# Reading a minibinder interface on a Chryseobacterium DUF4402 protein

A phenylalanine sits on a strand of the DUF4402 domain-containing protein from Chryseobacterium, in a patch of isoleucines, valines and scattered polar side chains. This protein is the target, and a 69-residue minibinder is designed to cover that patch.

Target sequence: MKKIILALCAIVYFHGQSQIGVAIISPTNTLDVNGETRIRTLADIPSPNASTLLATDNSGVMKKTTFFDAIYSSGLYTRSLSNDNWNNLYVGTKACRLDFVGRVADSGIDFTFSVLYKIGVGFQVVSQNNVVIIPINATTFQIFIYVGAVYTCKLTLLGNMANMNAVKTLGGGWIQGTFRSIPILN

Starting binder sequence: SIVNVKVFERLDKDGNPRLVVEYEGHKIPFPSASKEMQREIKKELEDLGFEHKEAIEDGRYVLYARKRL

Here is the predicted structure of the unmutated complex.
Amino acid sequence: MKKIILALCAIVYFHGQSQIGVAIISPTNTLDVNGETRIRTLADIPSPNASTLLATDNSGVMKKTTFFDAIYSSGLYTRSLSNDNWNNLYVGTKACRLDFVGRVADSGIDFTFSVLYKIGVGFQVVSQNNVVIIPINATTFQIFIYVGAVYTCKLTLLGNMANMNAVKTLGGGWIQGTFRSIPILN
Amino acid sequence: SIVNVKVFERLDKDGNPRLVVEYEGHKIPFPSASKEMQREIKKELEDLGFEHKEAIEDGRYVLYARKRL
């Protein structure tokens, strides 16, 4: 009888480890919290660009990501543009706003524009200064910049995923700038 | 709808000719009005399917381009 009790205790011991539920009887993950969590003391991250973020998936399970990956579709680009294209100005499934602030490096002339993109509708120029934006079709517009730089901005659709890129189609000048794309949910 | 683009020659403040690209009242000057610059801008518009007409008006180069969307 003592040997059977010891064997049963060993079996129960090995099966009794692996999950913590808080306000939940049957946890489905190693830590499953049915409620709010407060962490009272956290150290600062010394370099936010190198940090890992915690986010949840659609099931509420915590996953890690980087700050860059979390905002990738809204990323900012700075470029020296003697011959370079502008890639991934927007990547996503929603409408967006594209903001550009730039300079012609060799002349010192600043230019800016803002474009609203709506899936199924096309582009709307919100503002432009020291640049001429010409609509070509629902997925394409041109950007004419001082000193003869011309960019053709194109949207590519794969299923419901939009990818917006700009190709320098006429060389001229040295363009620097930052882009920002802001997804619009409604 | 029809997109109309005008390219015309204008003297800058120093008297040097420059091409200007105009669309719906928005204008951007280019660094020169050379024949090479004229051909380059014309080619850009042609490659995107614009029909165009070149002319000399008041002794200056002009290009009218249009495309139906």
């Amino acid at each position: 009888m003592k040997k059977i009790i010891l064997a049963l205790c060993a079996i129960v011991y090995f099966h009794g480890q692996s999950q913590i539920g808080v306000a939940i009887i049957s946890p489905t993950n190693t830590l499953d919290v049915n409620g709010e969590t407060r962490i009272r003391t956290l150290a600062d991250i010394p370099s936010p660009n190198a940090s890992t973020l915690l986010a949840t998936d659609n099931s509420g399970v915590m996953k890690k990501t980087t700050f860059f990956d979390a905002i990738y579709s809204s990323g900012l680009y700075t470029r020296s543009l003697s011959n370079d294209n502008w890639n991934n100005l927007y990547v996503g499934t929603k409408a967006c706003r594209l903001d550009f602030v730039g300079r012609v490096a060799d002349s010192g002339i600043d230019f800016t524009f803002s474009v609203l993109y709506k899936i199924g509708v096309g582009f709307q120029v919100v503002s432009q200064n020291n640049v001429v934006i010409i609509p070509i079709n629902a997925t394409t517009f041109q950007i004419f910049i001082y000193v003869g730089a011309v960019y053709t901005c194109k949207l590519t659709l794969l299923g419901n995923m939009a990818n917006m890129n700009a190709v320098k189609t006429l060389g001229g000048g040295w363009i620097q700038g930052t882009f920002r794309s802001i997804p619009i949910l409604n | 709808s029809i997109v109309n683009v005008k390219v015309f020659e204008r003297l800058d403040k120093d008297g040097n000719p420059r091409l200007v690209v105009e669309y719906e009242g928005h204008k951007i000057p280019f660094p020169s009005a050379s024949k090479e610059m004229q051909r380059e801008i014309k080619k850009e518009l042609e490659d995107l399917g614009f029909e165009h007409k070149e002319a000399i008006e008041d002794g200056r180069y002009v290009l009218y381009a249009r495309k139906r969307l």

Every structure and change in binding described here is predicted by computation, not measured. Each variant adds one mutation to the current lead, the best design so far, which at first is the starting binder. Residues numbered up to 69 belong to the binder, and those above 100 belong to the target.

## The binder's strands and the adjoining loop

H26→V changes a histidine on the binder's third strand that rests against the target's Q128 and forms a hydrogen bond with it. There is reason to expect that this mutation weakens binding. The variant cannot be placed reliably on the target, but valine is short and has no polar group, so losing the link to Q128 is a plausible cause.

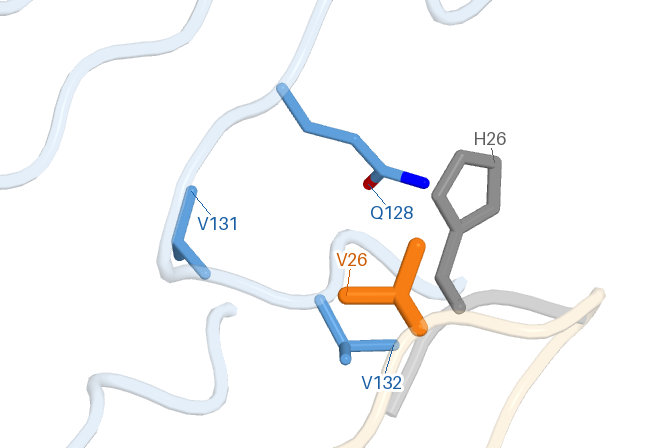
H26→V, with the old side chain in gray, the new one in orange, and target residues Q128, V131 and V132 in blue. Dashes in these pictures mark polar contacts in a single prediction; the description keeps to bonds found in a majority of the models.

On the second strand, Y23→V replaces a tyrosine that lies against the target's I134 and P135. Carrying this mutation, the modelled complex appears less stable than the current lead. The new contacts are uncertain. Aromatic rings often stack well against proline, and valine probably cannot cover the same surface.

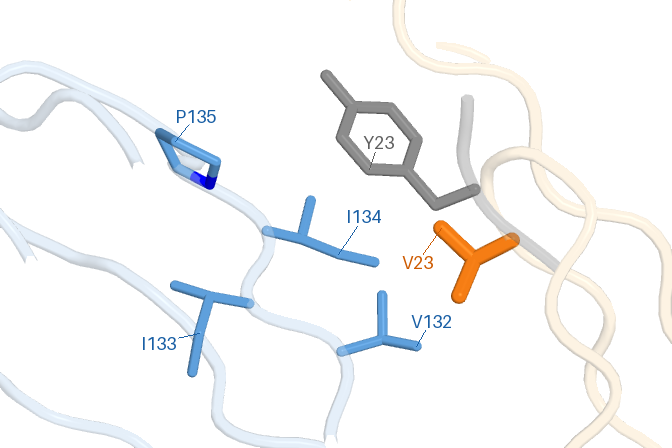
Y23→V beside target residues V132, I133, I134 and P135.

F30→S alters the loop after the third strand, where phenylalanine meets the target's F144, G148 and V150. With serine, the binder is predicted to bind less tightly. No dependable arrangement of the complex emerges, though a small polar side chain would likely leave this nonpolar patch uncovered.

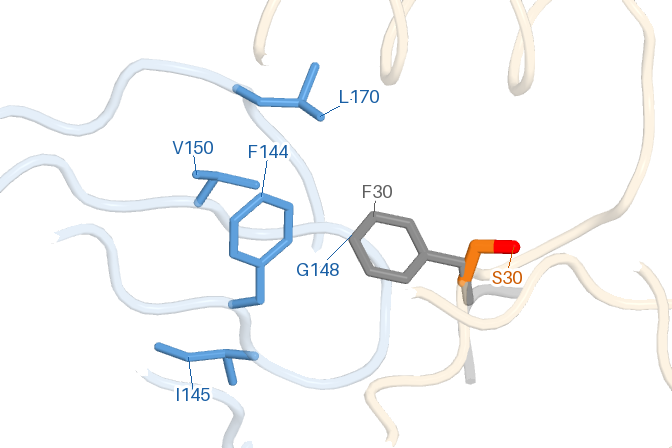
F30→S laid onto the earlier design's pose, near target residues F144, G148 and V150.

F30→D puts aspartate in place of the same ring, again opposite F144, G148 and V150. The binder's computed affinity falls, and its position on the target is again unclear. Burying a charge is generally costly, but since uncharged serine also does worse, the simplest inference is that both variants miss the ring's hydrophobic contact.

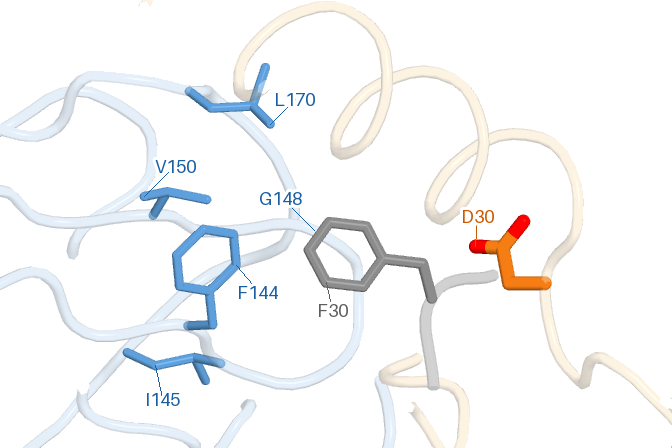
F30→D laid onto the earlier design's pose, near target residues F144, G148 and V150.

H26→R exchanges the histidine bonded to Q128 for a long, positively charged side chain. With arginine in place, predicted binding falls. Its contacts cannot be assigned with confidence. Arginine can donate hydrogen bonds, so that ability alone seems insufficient here.

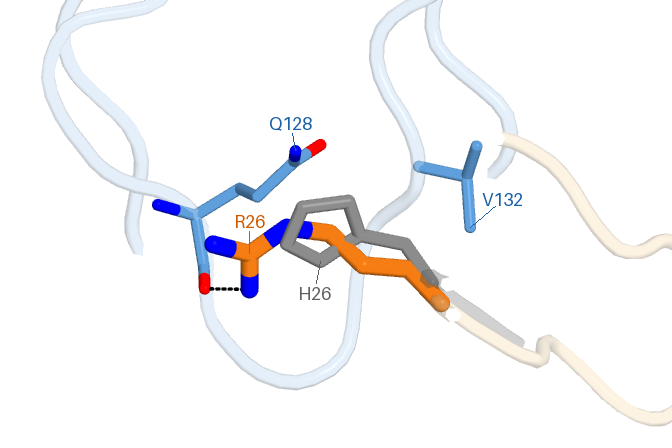
H26→R beside target residues Q128 and V132.

H26→L offers Q128 a nonpolar neighbor of roughly histidine's size. If tested, this variant should come out behind the current lead. It too lacks a trustworthy structure, but the three replacements together suggest that this position suits a compact, flat, polar ring.

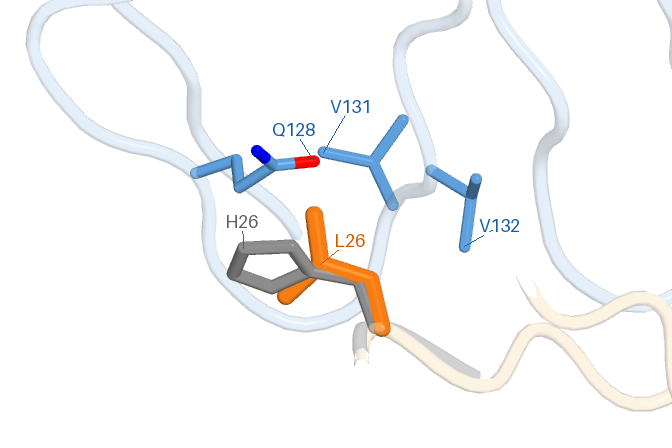
H26→L laid onto the earlier design's pose, near target residues Q128, V131 and V132.

Farther along the third strand, I28→W changes an isoleucine nestled among the target's N130, V132, F144, I145 and Y146. The mutation is expected to make binding weaker. Where tryptophan settles is unresolved, but its double ring may be too bulky for a space that isoleucine already fills.

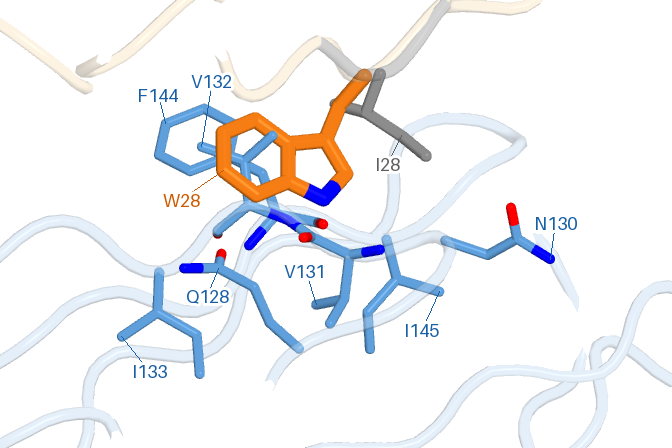
I28→W laid onto the earlier design's pose, among target residues including N130, V132, F144 and I145.

## The helix and the last strand

E40→M replaces a glutamate on the binder's helix that leans on the target's L170. Carrying methionine, the complex is predicted to be about as stable as the current lead, although its geometry is doubtful. A more hydrophobic side chain beside leucine brings no evident gain, and the starting binder remains the current lead.

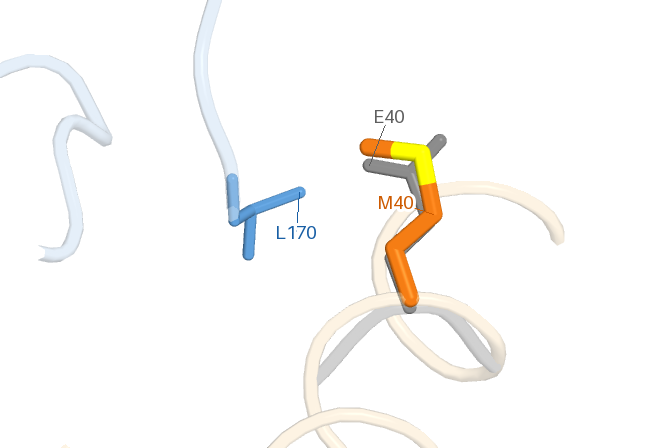
E40→M beside target residue L170.

Also on the helix, L45→F changes a leucine that only grazes the target's Q142 and F144. With this mutation, the binder is predicted to bind far more tightly, and the variant becomes the current lead. F45 presses against both I134 and F144, so the larger ring probably fills a gap that leucine leaves open. Contacts also appear elsewhere: the binder's V3 and L69 reach P135, and I28 reaches V131, suggesting a closer fit overall.

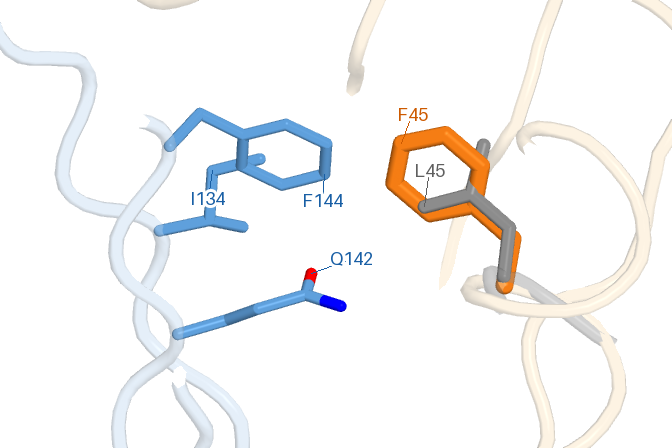
L45→F beside target residues I134, Q142 and F144.

K67→P modifies the fifth strand, where lysine lies along the target's I136. Computed affinity falls sharply. Proline makes no lasting contact with the target, V3 loses P135, and L69 loses both P135 and I136. Proline restricts the backbone and lacks the amide hydrogen used in strand pairing, so it likely distorts this end of the binder.

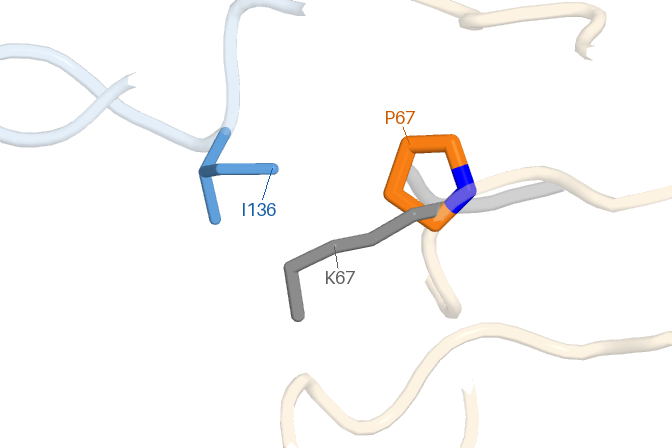
K67→P beside target residue I136.

F45→Y adds a hydroxyl to the ring that touches I134 and F144. With tyrosine in place, predicted binding drops steeply. Y45 keeps F144 and forms a hydrogen bond to Q142, but leaves I134. The binder's F30 gains L170, while R18 loses its hydrogen bond to Y146 and K67 loses I136. Accommodating the hydroxyl may shift the ring and the binder with it, at a cost the new hydrogen bond does not repay.

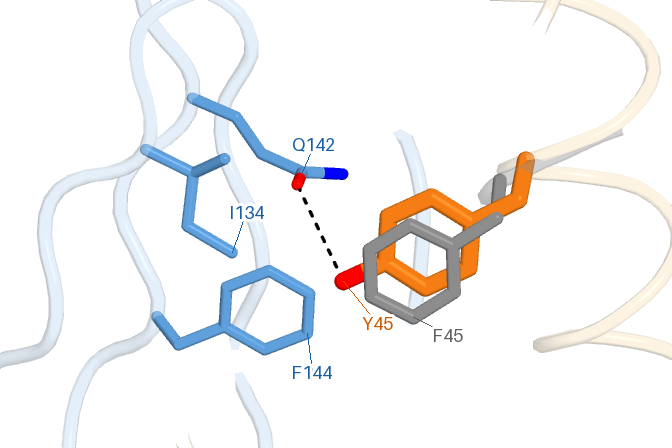
F45→Y beside target residues I134, Q142 and F144.

## The hollow beside the target's V132

I28→L rearranges a side chain that, in the current lead, touches N130, V131, V132, F144, I145 and Y146. In a test, this variant would be expected to trail the current lead. Leucine loses N130 and V131 but keeps the rest; elsewhere, V21 gains V132 and K67 loses I136. Leucine and isoleucine are the same size, so the position of the branch probably matters. Isoleucine branches next to the backbone, a shape that also suits strands.

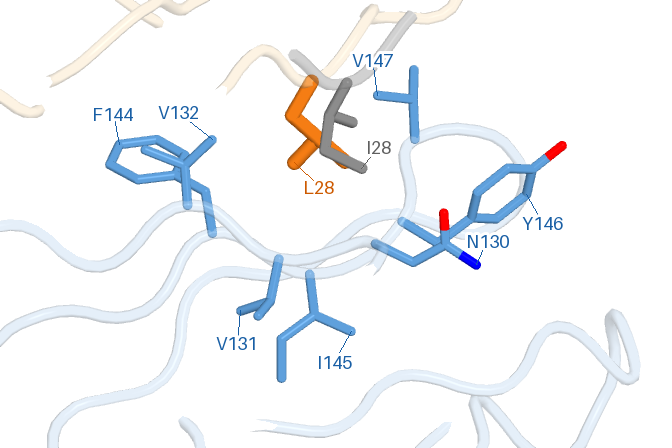
I28→L among target residues including N130, V131, V132 and F144.

I28→Y sets an aromatic ring where isoleucine touches that same cluster. There is reason to expect much weaker binding. Tyrosine forms a hydrogen bond to the backbone of Y146 but gives up V131 and F144. F45 also loses F144, R18 loses its bond to Y146, and K67 trades its packing against I136 for a bond to that residue's backbone. As with tryptophan, a large ring seems to fit poorly, here disturbing contacts well beyond its own.

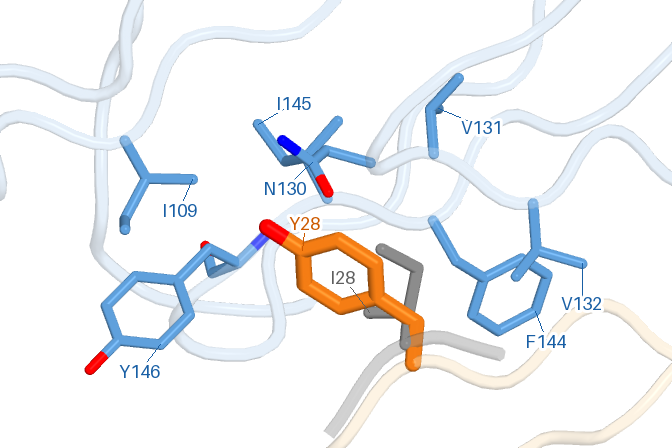
I28→Y among target residues including N130, V132, F144 and Y146.

## Around the target's I136, Q142 and F144

L48→A shortens a helix residue that contacts the target's I136 and Q142. Carrying alanine, the modelled complex appears more stable, and this variant, which retains F45, becomes the current lead. A48 still touches I136 but no longer Q142, and the binder's F50 also leaves I136. These losses do not explain the gain. Relief of crowding or alanine's strong preference for helices might contribute.

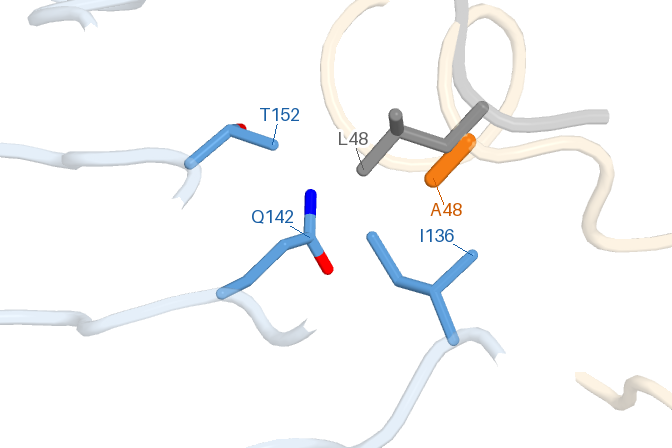
L48→A beside target residues I136, Q142 and T152.

E44→N changes a helix glutamate that touches V150, T169 and L170, with a hydrogen bond to T169 and another from its backbone to Q142. With asparagine, the binder is predicted to bind about as tightly, so the mutation is not kept. N44 bonds to Q142 and touches only L170, while F50 regains I136 and K67 loses it. The link to T169 appears dispensable.

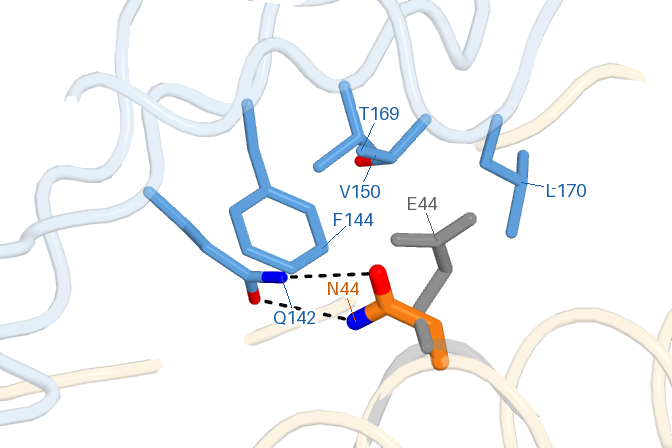
E44→N beside target residues Q142, V150, T169 and L170.

L69→A trims the binder's terminal residue, which rests on the target's P135 and I136. Computed affinity holds steady, and the current lead stays. Alanine only brushes those two residues, while F50 regains I136. That contact may compensate, or a mobile chain end may contribute little to begin with.

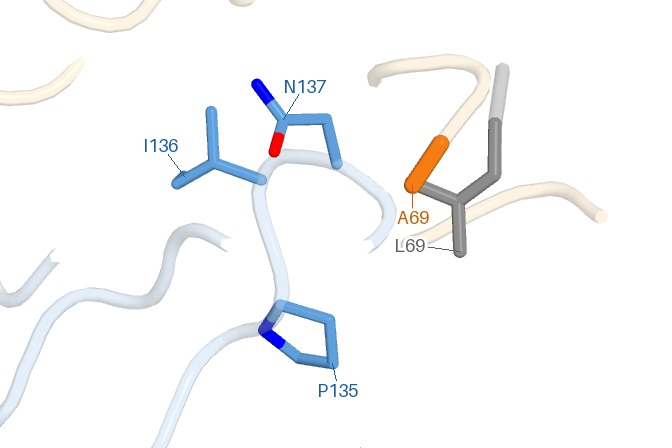
L69→A beside target residues P135, I136 and N137.

On the second strand, V21→Y enlarges a valine that touches the target's F144. With tyrosine in place, predicted binding falls a long way. No reliable structure shows why. The binder's I28, F30 and F45 already gather around F144, so there may be no room for another ring.

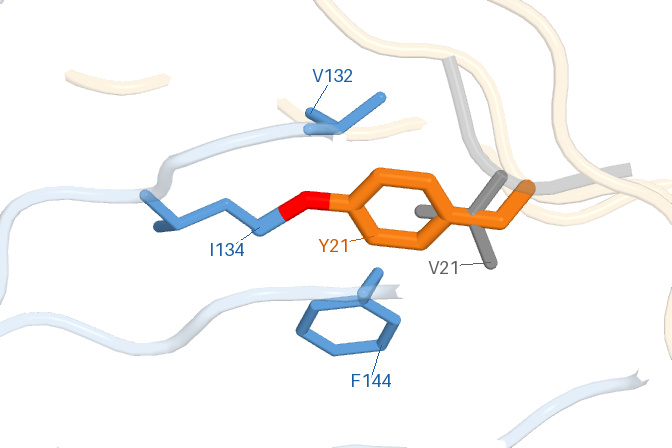
V21→Y beside target residues V132, I134 and F144.

E44→V puts a small nonpolar residue in place of the glutamate that bonds to Q142 and T169 and lies against V150 and L170. If tested, it is expected to come out level with the current lead, and it is not carried forward. Valine touches F144 and L170, while I28 loses V131. Taken with asparagine, this suggests that position 44 tolerates quite different chemistry.

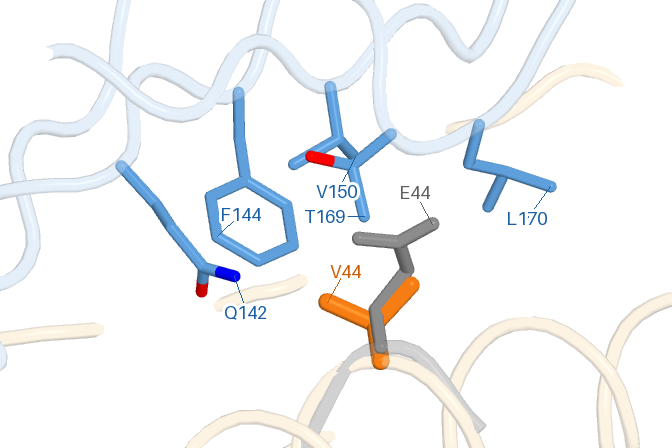
E44→V beside target residues Q142, F144, T169 and L170.

## The whole interface

The best design carries L45→F and L48→A. It is predicted to bind far better than the starting binder, and its interface is modelled with confidence.

Final binder sequence: SIVNVKVFERLDKDGNPRLVVEYEGHKIPFPSASKEMQREIKKEFEDAGFEHKEAIEDGRYVLYARKRL

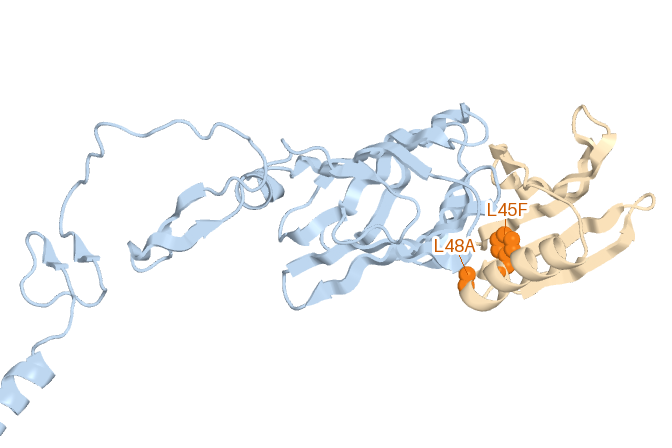
The final complex, with the target in pale blue, the binder in pale orange, and the side chains changed by L45→F and L48→A as orange spheres.

The predictions favor a closely fitted hydrophobic cluster around the target's F144. On the binder, that means phenylalanine at 45 to span I134 and F144, phenylalanine at 30 to cover F144, G148 and V150, isoleucine at 28, and a small side chain such as valine at 21. Beside this cluster, they favor tyrosine at 23 against I134 and P135, histidine at 26 against Q128, and alanine over leucine at 48 next to I136. Positions 44 and 69 accept the replacements tried, as does 40, with less structural certainty.

They argue against large rings at 21 or 28, a hydroxyl on the ring at 45, small polar or charged residues at 30, and proline at 67. In the middle of this site, modelled binding gains more from nonpolar side chains of matching shape than from an extra hydrogen bond that disrupts the packing.